# Substitutions in an antibody Fv modelled against a DUF4864 protein

The starting design was an antibody Fv that sat against a helix and the adjoining loop of a DUF4864 domain-containing protein from Alphaproteobacteria. Nothing described here was made or assayed, and all structures and binding effects are computed predictions.

Target sequence: MQKINSFLKYSLIILFLSFKVEASVLSDKDEGDIINVVKLQLEAFQQDDFETAYSFASPIIKQIFKNADEFKRMVKSGYQAVYRPKSVNFGPVELIDGVPVLIVYLVDPDGIFVTATYTMQKQDNGEWLINGCILNKAVSDEI

Starting design: VH: DVQLQQSGAELVRPGASVKLSCKASGYSFTELIVHWVKQTPVHGLEWIGAILVDVGLAAYSQKFKGKATKTADKSSSTAYMELRSLTSEDSAVYYCTIPARRSNFLAYWGQGTLVTVSS VL: DIVMTQSPKSMSMSVGERVTLSCKASENVDNKLSWYQQKPEQSPKLLIYGASTRHTGVPDRFTGSGSATDFTLTLSSVQAEDLADYYCGQNDKNPETFGAGTKLELK

The two are predicted to dock like this:
């Protein structure tokens, strides 16, 4: 079964594509803004404020989930680790093939380690929005 | 030009499952959303759901939750839809369709896959 | 779910006639309405999107109008190749929903 390998191939493709030249570098302000956007969305989930949580989603995410209610159902059914984490540790912001990525280390409600990989998108007005989130649960306790 | 190639017709028995595929090519946008639409004479066109191929994120019509499961393979630009516990109600033509760049307007349609559930 | 109501269910007309098809949404869908043409054994073909914008390659005899809940597709001079089923569909809210269609037939 290659489902896990397909997920890993996606991540590897992003990393290898970062060899292409990037003219821009994330500033300290950009990194702070990216972390803050994700932090605010996590806080909005804690308050069951899905209008606010939805407001941080990028246009492409809003194209598939067309209102906060549909977004809420998706998060509650498939994203428990970001909806109700037992712990949250912000990792690095990196550029992968020109795409800003934030790694967040979570413990889900069942106590399982989960890595959330956020793909971030800067809007024309300078605002940062969440363009994707991939959850990767640990299958084994690797150090 | 954008092309959507769907898998061939299926003749299946009640209770079985079927997995339909839709391969997209010729598009120029970096983010691909594939929609699925069921068509029957009785109910007409019914939206089943959509999947964002890059990350496998899916939305479903509530009517089809539990019946349909959507997956995707980003490396081949292919969306899949599995229909479970088939009944005669599932006999239909199933279309995949994708919107025009950065819109929700369903501009490109596959040729359709006929699924026939014989009792 | 947003119910899309099309009228009439069918219409007989002669070549060259002006035809008007109606689509009404049970809720405000802004301008997020499309019109589709479907001929026998074919996939739906997008004609109009955004209520009034013709898709590439669609003849200018097809005109979409309306907003919010009331929408109209007008064919200014129907030709034989326009004989088909016509559907409206909204994409403002999930689930996306379609009308039951209007069949255009030759008199």
């Amino acid at each position: 079964m290659q489902k896990i390998n397909s997920f890993l191939k996606y991540s590897l493709i992003i990393l290898f594509l970062s060899f292409k030249v990037e003219a821009s570098v994330l500033s300290d302000k950009d990194e702070g803004d990216i972390i803050n956007v994700v932090k605010l969305q996590l806080e909005a989930f804690q308050q069951d404020d899905f209008e606010t949580a939805y407001s941080f989603a990028s246009p492409i995410i809003k194209q598939i989930f067309k209102n906060a209610d549909e977004f809420k159902r998706m998060v509650k059914s498939g994203y428990q680790a970001v909806y109700r984490p037992k712990s949250v540790n912000f990792g690095p912001v990196e550029l992968i093939d020109g795409v800003p990525v934030l790694i967040v280390y979570l413990v889900d409600p069942d106590g399982i380690f989960v890595t959330a990989t956020y793909t971030m998108q800067k809007q024309d007005n300078g605002e940062w929005l969440i363009n994707g989130c991939i959850l990767n649960k640990a299958v084994s306790d690797e150090i | 030009d954008v092309q959507l190639q769907q898998s061939g017709a299926e003749l299946v028995r009640p209770g079985a499952s079927v997995k339909l595929s839709c391969k997209a090519s010729g598009y120029s946008f970096t983010e691909l959303i594939v929609h699925w639409v069921k068509q029957t004479p009785v109910h007409g066109l019914e939206w089943i759901g959509a999947i964002l191929v890059d990350v496998g994120l899916a939305a479903y019509s509530q009517k089809f939750k539990g019946k349909a499961t959507k997956t995707a393979d980003k490396s081949s630009s292919t969306a899949y839809m599995e229909l479970r516990s088939l009944t005669s109600e599932d006999s239909a033509v199933y279309y995949c369709t994708i919107p025009a760049r950065r819109s929700n307007f369903l501009a490109y349609w596959g040729q359709g896959t006929l699924v026939t559930v014989s009792s | 779910d947003i119910v899309m109501t099309q009228s009439p269910k069918s219409m007989s007309m002669s070549v060259g006639e002006r035809v008007t098809l109606s689509c009404k949404a049970s809720e405000n869908v802004d301008n997020k309405l499309s019109w589709y043409q479907q001929k026998p054994e074919q996939s739906p073909k997008l004609l109009i999107y955004g209520a009034s914008t013709r898709h590439t390659g669609v003849p200018d005899r097809f005109t979409g109008s309306g907003s919010a809940t009331d929408f109209t597709l007008t064919l200014s001079s129907v030709q034989a190749e326009d004989l088909a089923d016509y559907y409206c569909g909204q994409n403002d809210k999930n689930p996306e929903t379609f009308g039951a269609g209007t069949k255009l037939e030759l008199k």

Residues are numbered sequentially along each chain, not by an antibody scheme. Heavy CDR-H1 and CDR-H2 covered a hydrophobic patch that included target Ile60, Ile64 and Phe65, while CDR-H3 hydrogen-bonded to target Gln63. Light CDR-L3 met target Lys66 and Glu70, with light Glu96 forming a salt bridge to the lysine. Each variant was made from and compared with the best design so far, called the working design.

Variant 1. Light N94Y replaced an asparagine that hydrogen-bonded to the target Ile64 backbone and to Lys66, and lay against Lys66 and Glu70. The change sharply decreased predicted affinity. No reliable pose was obtained. A bulky ring probably could not reproduce the short amide's hydrogen bonds in this space.

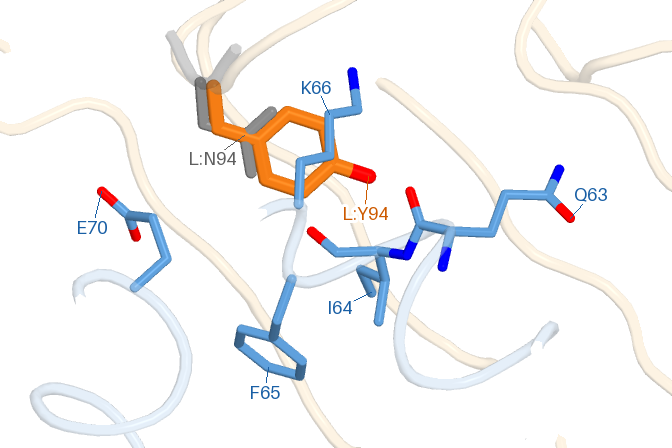
Light N94Y overlaid on the earlier pose near target Ile64, Lys66 and Glu70, with the old side chain gray, the new one orange and target residues blue. Dashes in these pictures mark polar contacts in a single prediction; only those that persist from model to model count as bonds in the text.

Variant 2. Heavy P99L and S103R were combined in CDR-H3, where Pro99 grazed target Gln63 and the Ser103 backbone hydrogen-bonded to it. Predicted binding was far weaker than that of the working design. The Fv could not be placed with confidence. Losing the rigid proline or adding a long arginine may have disturbed the loop, but their effects could not be separated.

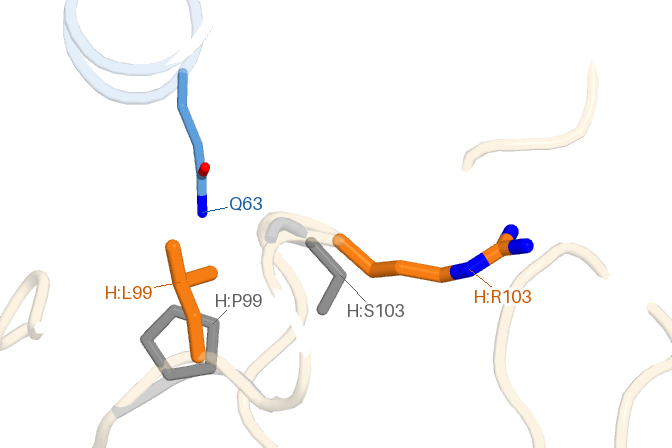
Heavy P99L and S103R overlaid on the earlier pose beside target Gln63.

Variant 3. Heavy A50I enlarged a CDR-H2 residue that rested on target Ile64. With this swap, the Fv became a much weaker predicted binder. Its position on the target was uncertain. Although isoleucine suits a hydrophobic partner, the alanine may already have filled the available room.

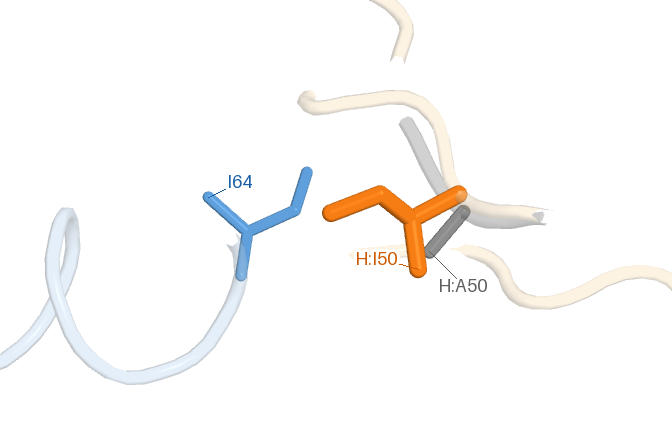
Heavy A50I overlaid on the earlier pose beside target Ile64.

Variant 4. Heavy L52R and N104S altered a leucine lying on target Ile60 and an asparagine that touched and hydrogen-bonded to target Gln63. The pair amounted to a large loss for predicted binding. No dependable complex emerged. A charge on the hydrophobic patch and a serine too short to reach Gln63 were both plausible causes.

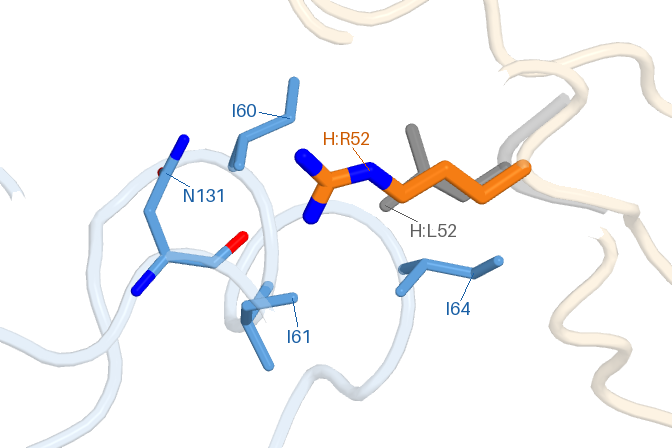
Heavy L52R overlaid on the earlier pose near target Ile60, Ile61, Ile64 and Asn131.

Variant 5. Heavy N104K changed the same partner of target Gln63, this time alone. The substitution decreased predicted affinity. The pose was too uncertain to assign contacts. Lysine cannot accept a hydrogen bond through its charged side chain, and it may have been repelled by nearby target Lys66.

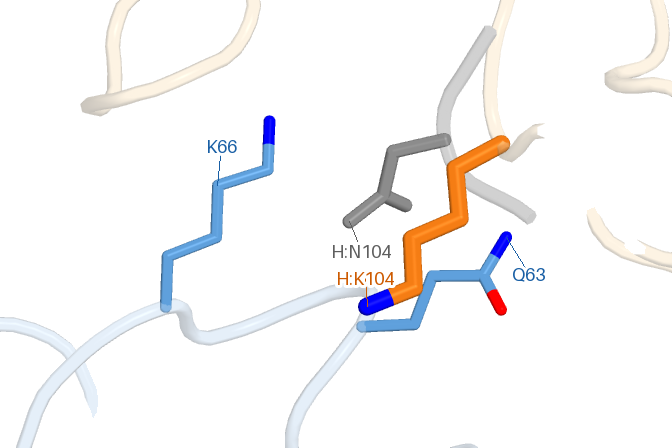
Heavy N104K with target Gln63 and Lys66.

Variant 6. Heavy E31R reversed the charge of a CDR-H1 residue that leaned on target Ile60. Modelled binding fell far below that of the working design. No trustworthy pose was found, and the original nonpolar contact did not explain so large an effect.

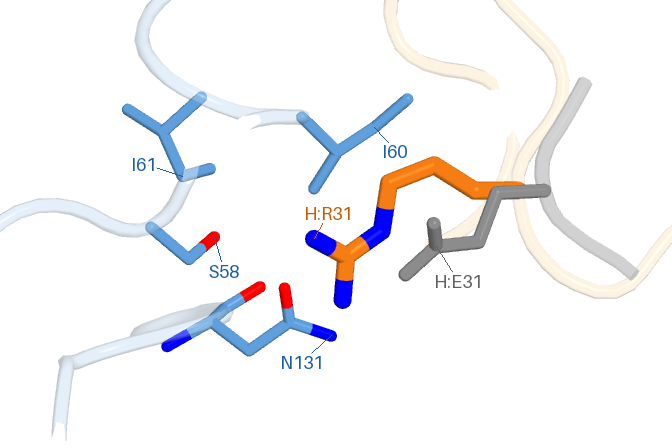
Heavy E31R overlaid on the earlier pose near target Ile60, Ile61 and Asn131.

Variant 7. Heavy E31Q gave the same neighbor of target Ile60 a neutral side chain of similar size. This swap left the Fv a much weaker predicted binder. Its placement was again unresolved. Since arginine and glutamine both remove the negative charge, that charge may have mattered, although no salt bridge to the target accounted for it.

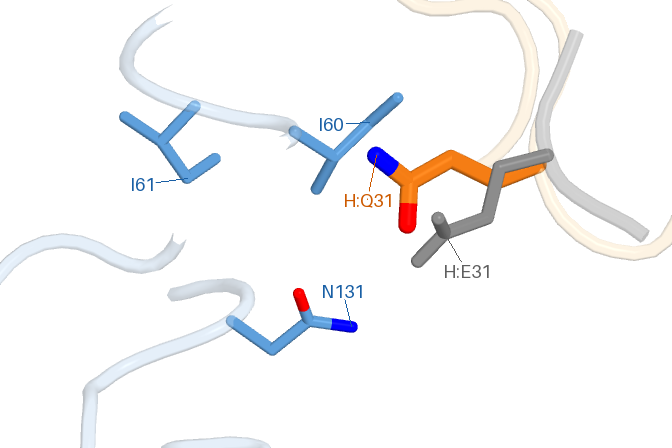
Heavy E31Q overlaid on the earlier pose near target Ile60, Ile61 and Asn131.

Variant 8. Heavy L57M replaced a CDR-H2 leucine nestled against target Phe65, Met74 and Tyr79. It proved a gain for predicted binding and was carried into the working design. Met57 kept those partners and also reached target Ile61 and Gly132. Its flexible, unbranched side chain probably extended further into the hydrophobic surface between the target's helices and strands.

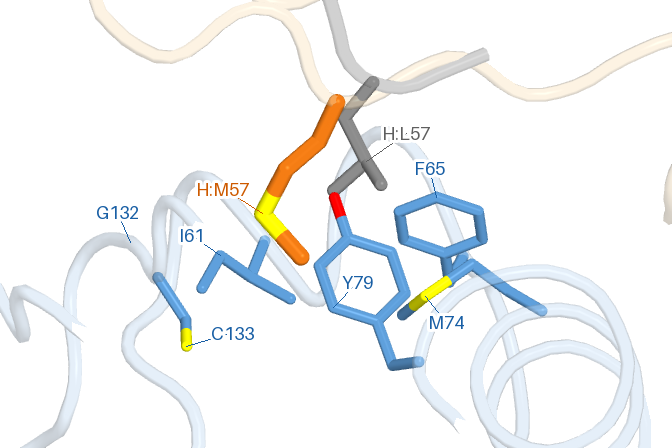
Heavy L57M with target Ile61, Phe65, Met74, Tyr79, Gly132 and Cys133.

Variant 9. Heavy I33Y and A58E were introduced together. Ile33 lay on target Ile60 and Gln63, whereas Ala58 only brushed target Phe65. The changes greatly decreased predicted affinity. No credible pose remained. Tyrosine may have crowded the target helix, or glutamate may have been unfavorable beside the hydrophobic patch.

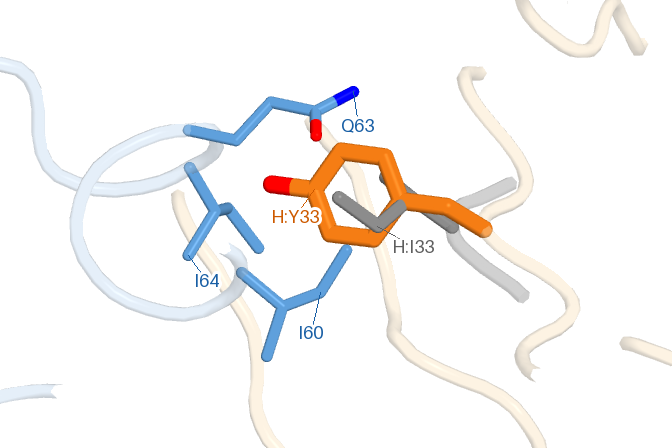
Heavy I33Y overlaid on the earlier pose near target Ile60, Gln63 and Ile64.

Variant 10. Heavy R102G removed a CDR-H3 side chain that had no persistent contact with the target. Predicted binding was far stronger than that of the working design, and the substitution was retained. Gly102 only grazed target Gln63, but heavy Asn104 now also rested against target Lys66. Heavy Glu31 lost its contact with target Ile60 and a hydrogen bond it had by then formed with target Asn131, so those interactions appeared dispensable here. These shifts hardly explained the size of the gain. Glycine may have let the loop settle more closely, or removing a positive charge may have eased the approach to Lys66.

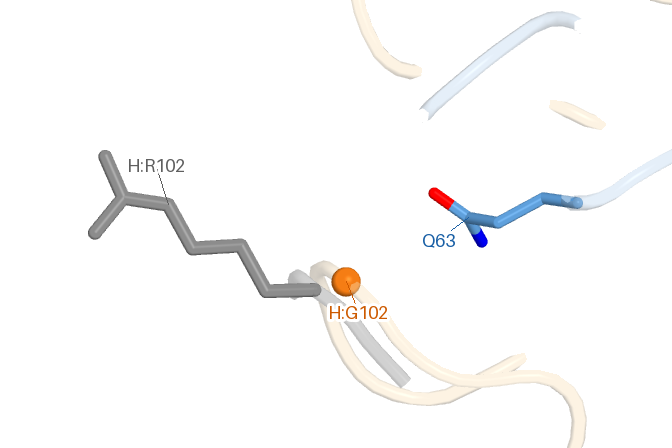
Heavy R102G with target Gln63.

Variant 11. Heavy I33D was paired with heavy A58L. In the working design, Ile33 covered target Ile60, Gln63 and Ile64, and Ala58 lightly touched target Ile64, Phe65 and Met74. With both swaps, the Fv was expected to bind much more weakly. It had no well-defined pose. Burying aspartate against isoleucines would be costly, but neither this variant nor variant 9 isolated position 33 from position 58.

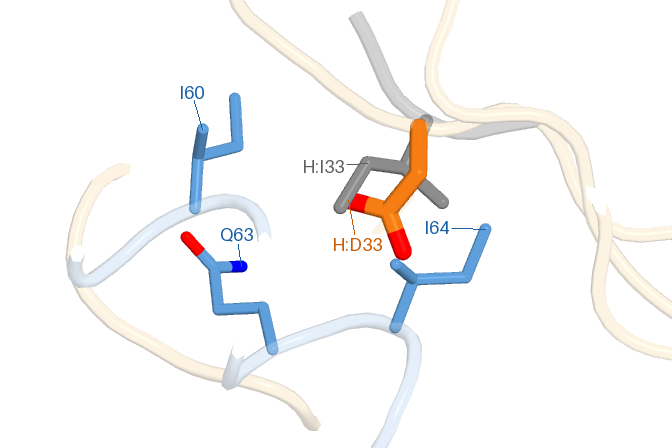
Heavy I33D overlaid on the earlier pose near target Ile60, Gln63 and Ile64.

Variant 12. Light N94E replaced an asparagine that now hydrogen-bonded to target Glu70 as well as to Lys66 and the Ile64 backbone. The result was a large loss for predicted binding. No reliable arrangement was obtained. Glutamate might have paired with Lys66, but it lacks the amide's donor group and would face the like charge of Glu70. Together with variant 1, this suggested a need for a compact side chain that both donates and accepts hydrogen bonds.

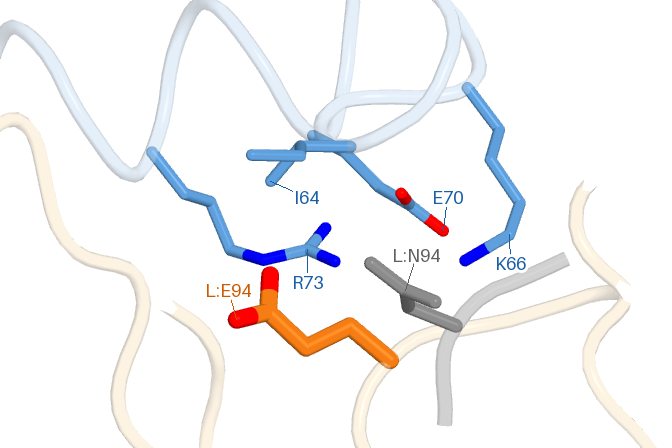
Light N94E overlaid on the earlier pose near target Ile64, Lys66, Glu70 and Arg73.

Variant 13. Heavy A58V was combined with light D30G. Heavy Ala58 skimmed target Ile64, Phe65 and Met74, while light Asp30, in CDR-L1, made no lasting contact. The changes increased predicted affinity, and both were kept. Heavy Val58 only brushed target Phe65 and Met74, and light Gly30 stayed clear of the target. Heavy Met57 gained contact with target Cys133 and lost it with Met74. Valine may have nudged its neighbor toward the strand, but neither substitution could be credited alone.

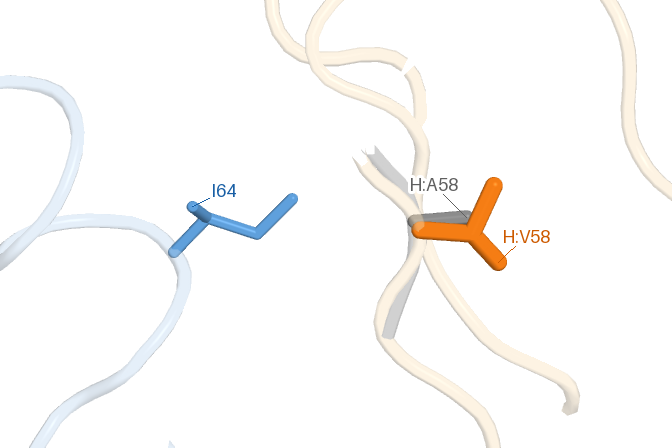
Heavy A58V with target Ile64.

Variant 14. Light H55Y changed a CDR-L2 residue with no steady contact with the target. Predicted binding was about on par with that of the working design, which was left unchanged. The tyrosine also stayed away from the target, probably explaining the lack of effect.

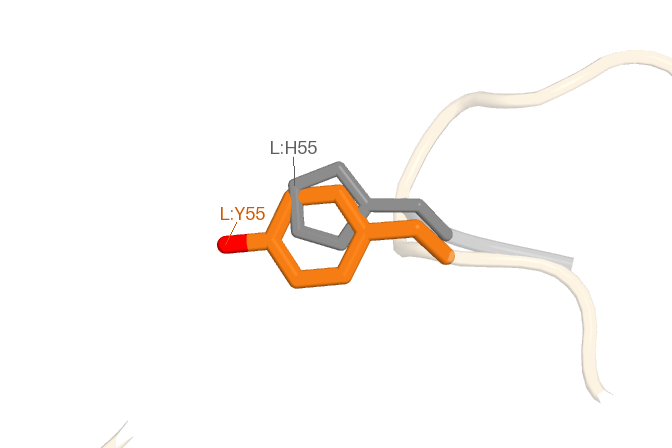
Light H55Y, with no target residue close enough to be drawn.

The best design overall was variant 13, carrying heavy L57M, A58V and R102G and light D30G. It was predicted to bind far better than the starting design, and its interface was modelled with confidence.

Final design: VH: DVQLQQSGAELVRPGASVKLSCKASGYSFTELIVHWVKQTPVHGLEWIGAILVDVGMVAYSQKFKGKATKTADKSSSTAYMELRSLTSEDSAVYYCTIPARGSNFLAYWGQGTLVTVSS VL: DIVMTQSPKSMSMSVGERVTLSCKASENVGNKLSWYQQKPEQSPKLLIYGASTRHTGVPDRFTGSGSATDFTLTLSSVQAEDLADYYCGQNDKNPETFGAGTKLELK

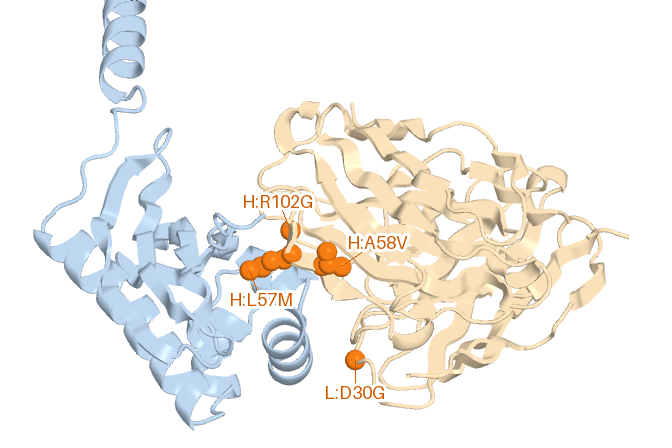
The whole final complex, with the target pale blue, the Fv pale orange and side chains that differ from the start shown as orange spheres.

For this target, the predictions favored a close-fitting nonpolar surface over target Ile60, Ile64 and Phe65, supplied by heavy Ile33, Leu52 and the small Ala50 and Ala59. They preferred a flexible methionine at heavy 57, reaching target Ile61, Tyr79, Gly132 and Cys133. Target Gln63 was held by heavy Asn104 and the Ser103 backbone, with glycine strongly preferred to arginine at heavy 102. Target Lys66 and Glu70 suited the compact amide of light Asn94, alongside the salt bridge from light Glu96 to Lys66. Heavy Glu31 was best left acidic, though for unclear reasons and on evidence that predated R102G. The predictions argued against extra bulk at heavy 50, an aromatic or acidic residue at light 94, and lysine at heavy 104. Less certainly, since the evidence came from paired substitutions, they also disfavored charges or large rings over the hydrophobic patch.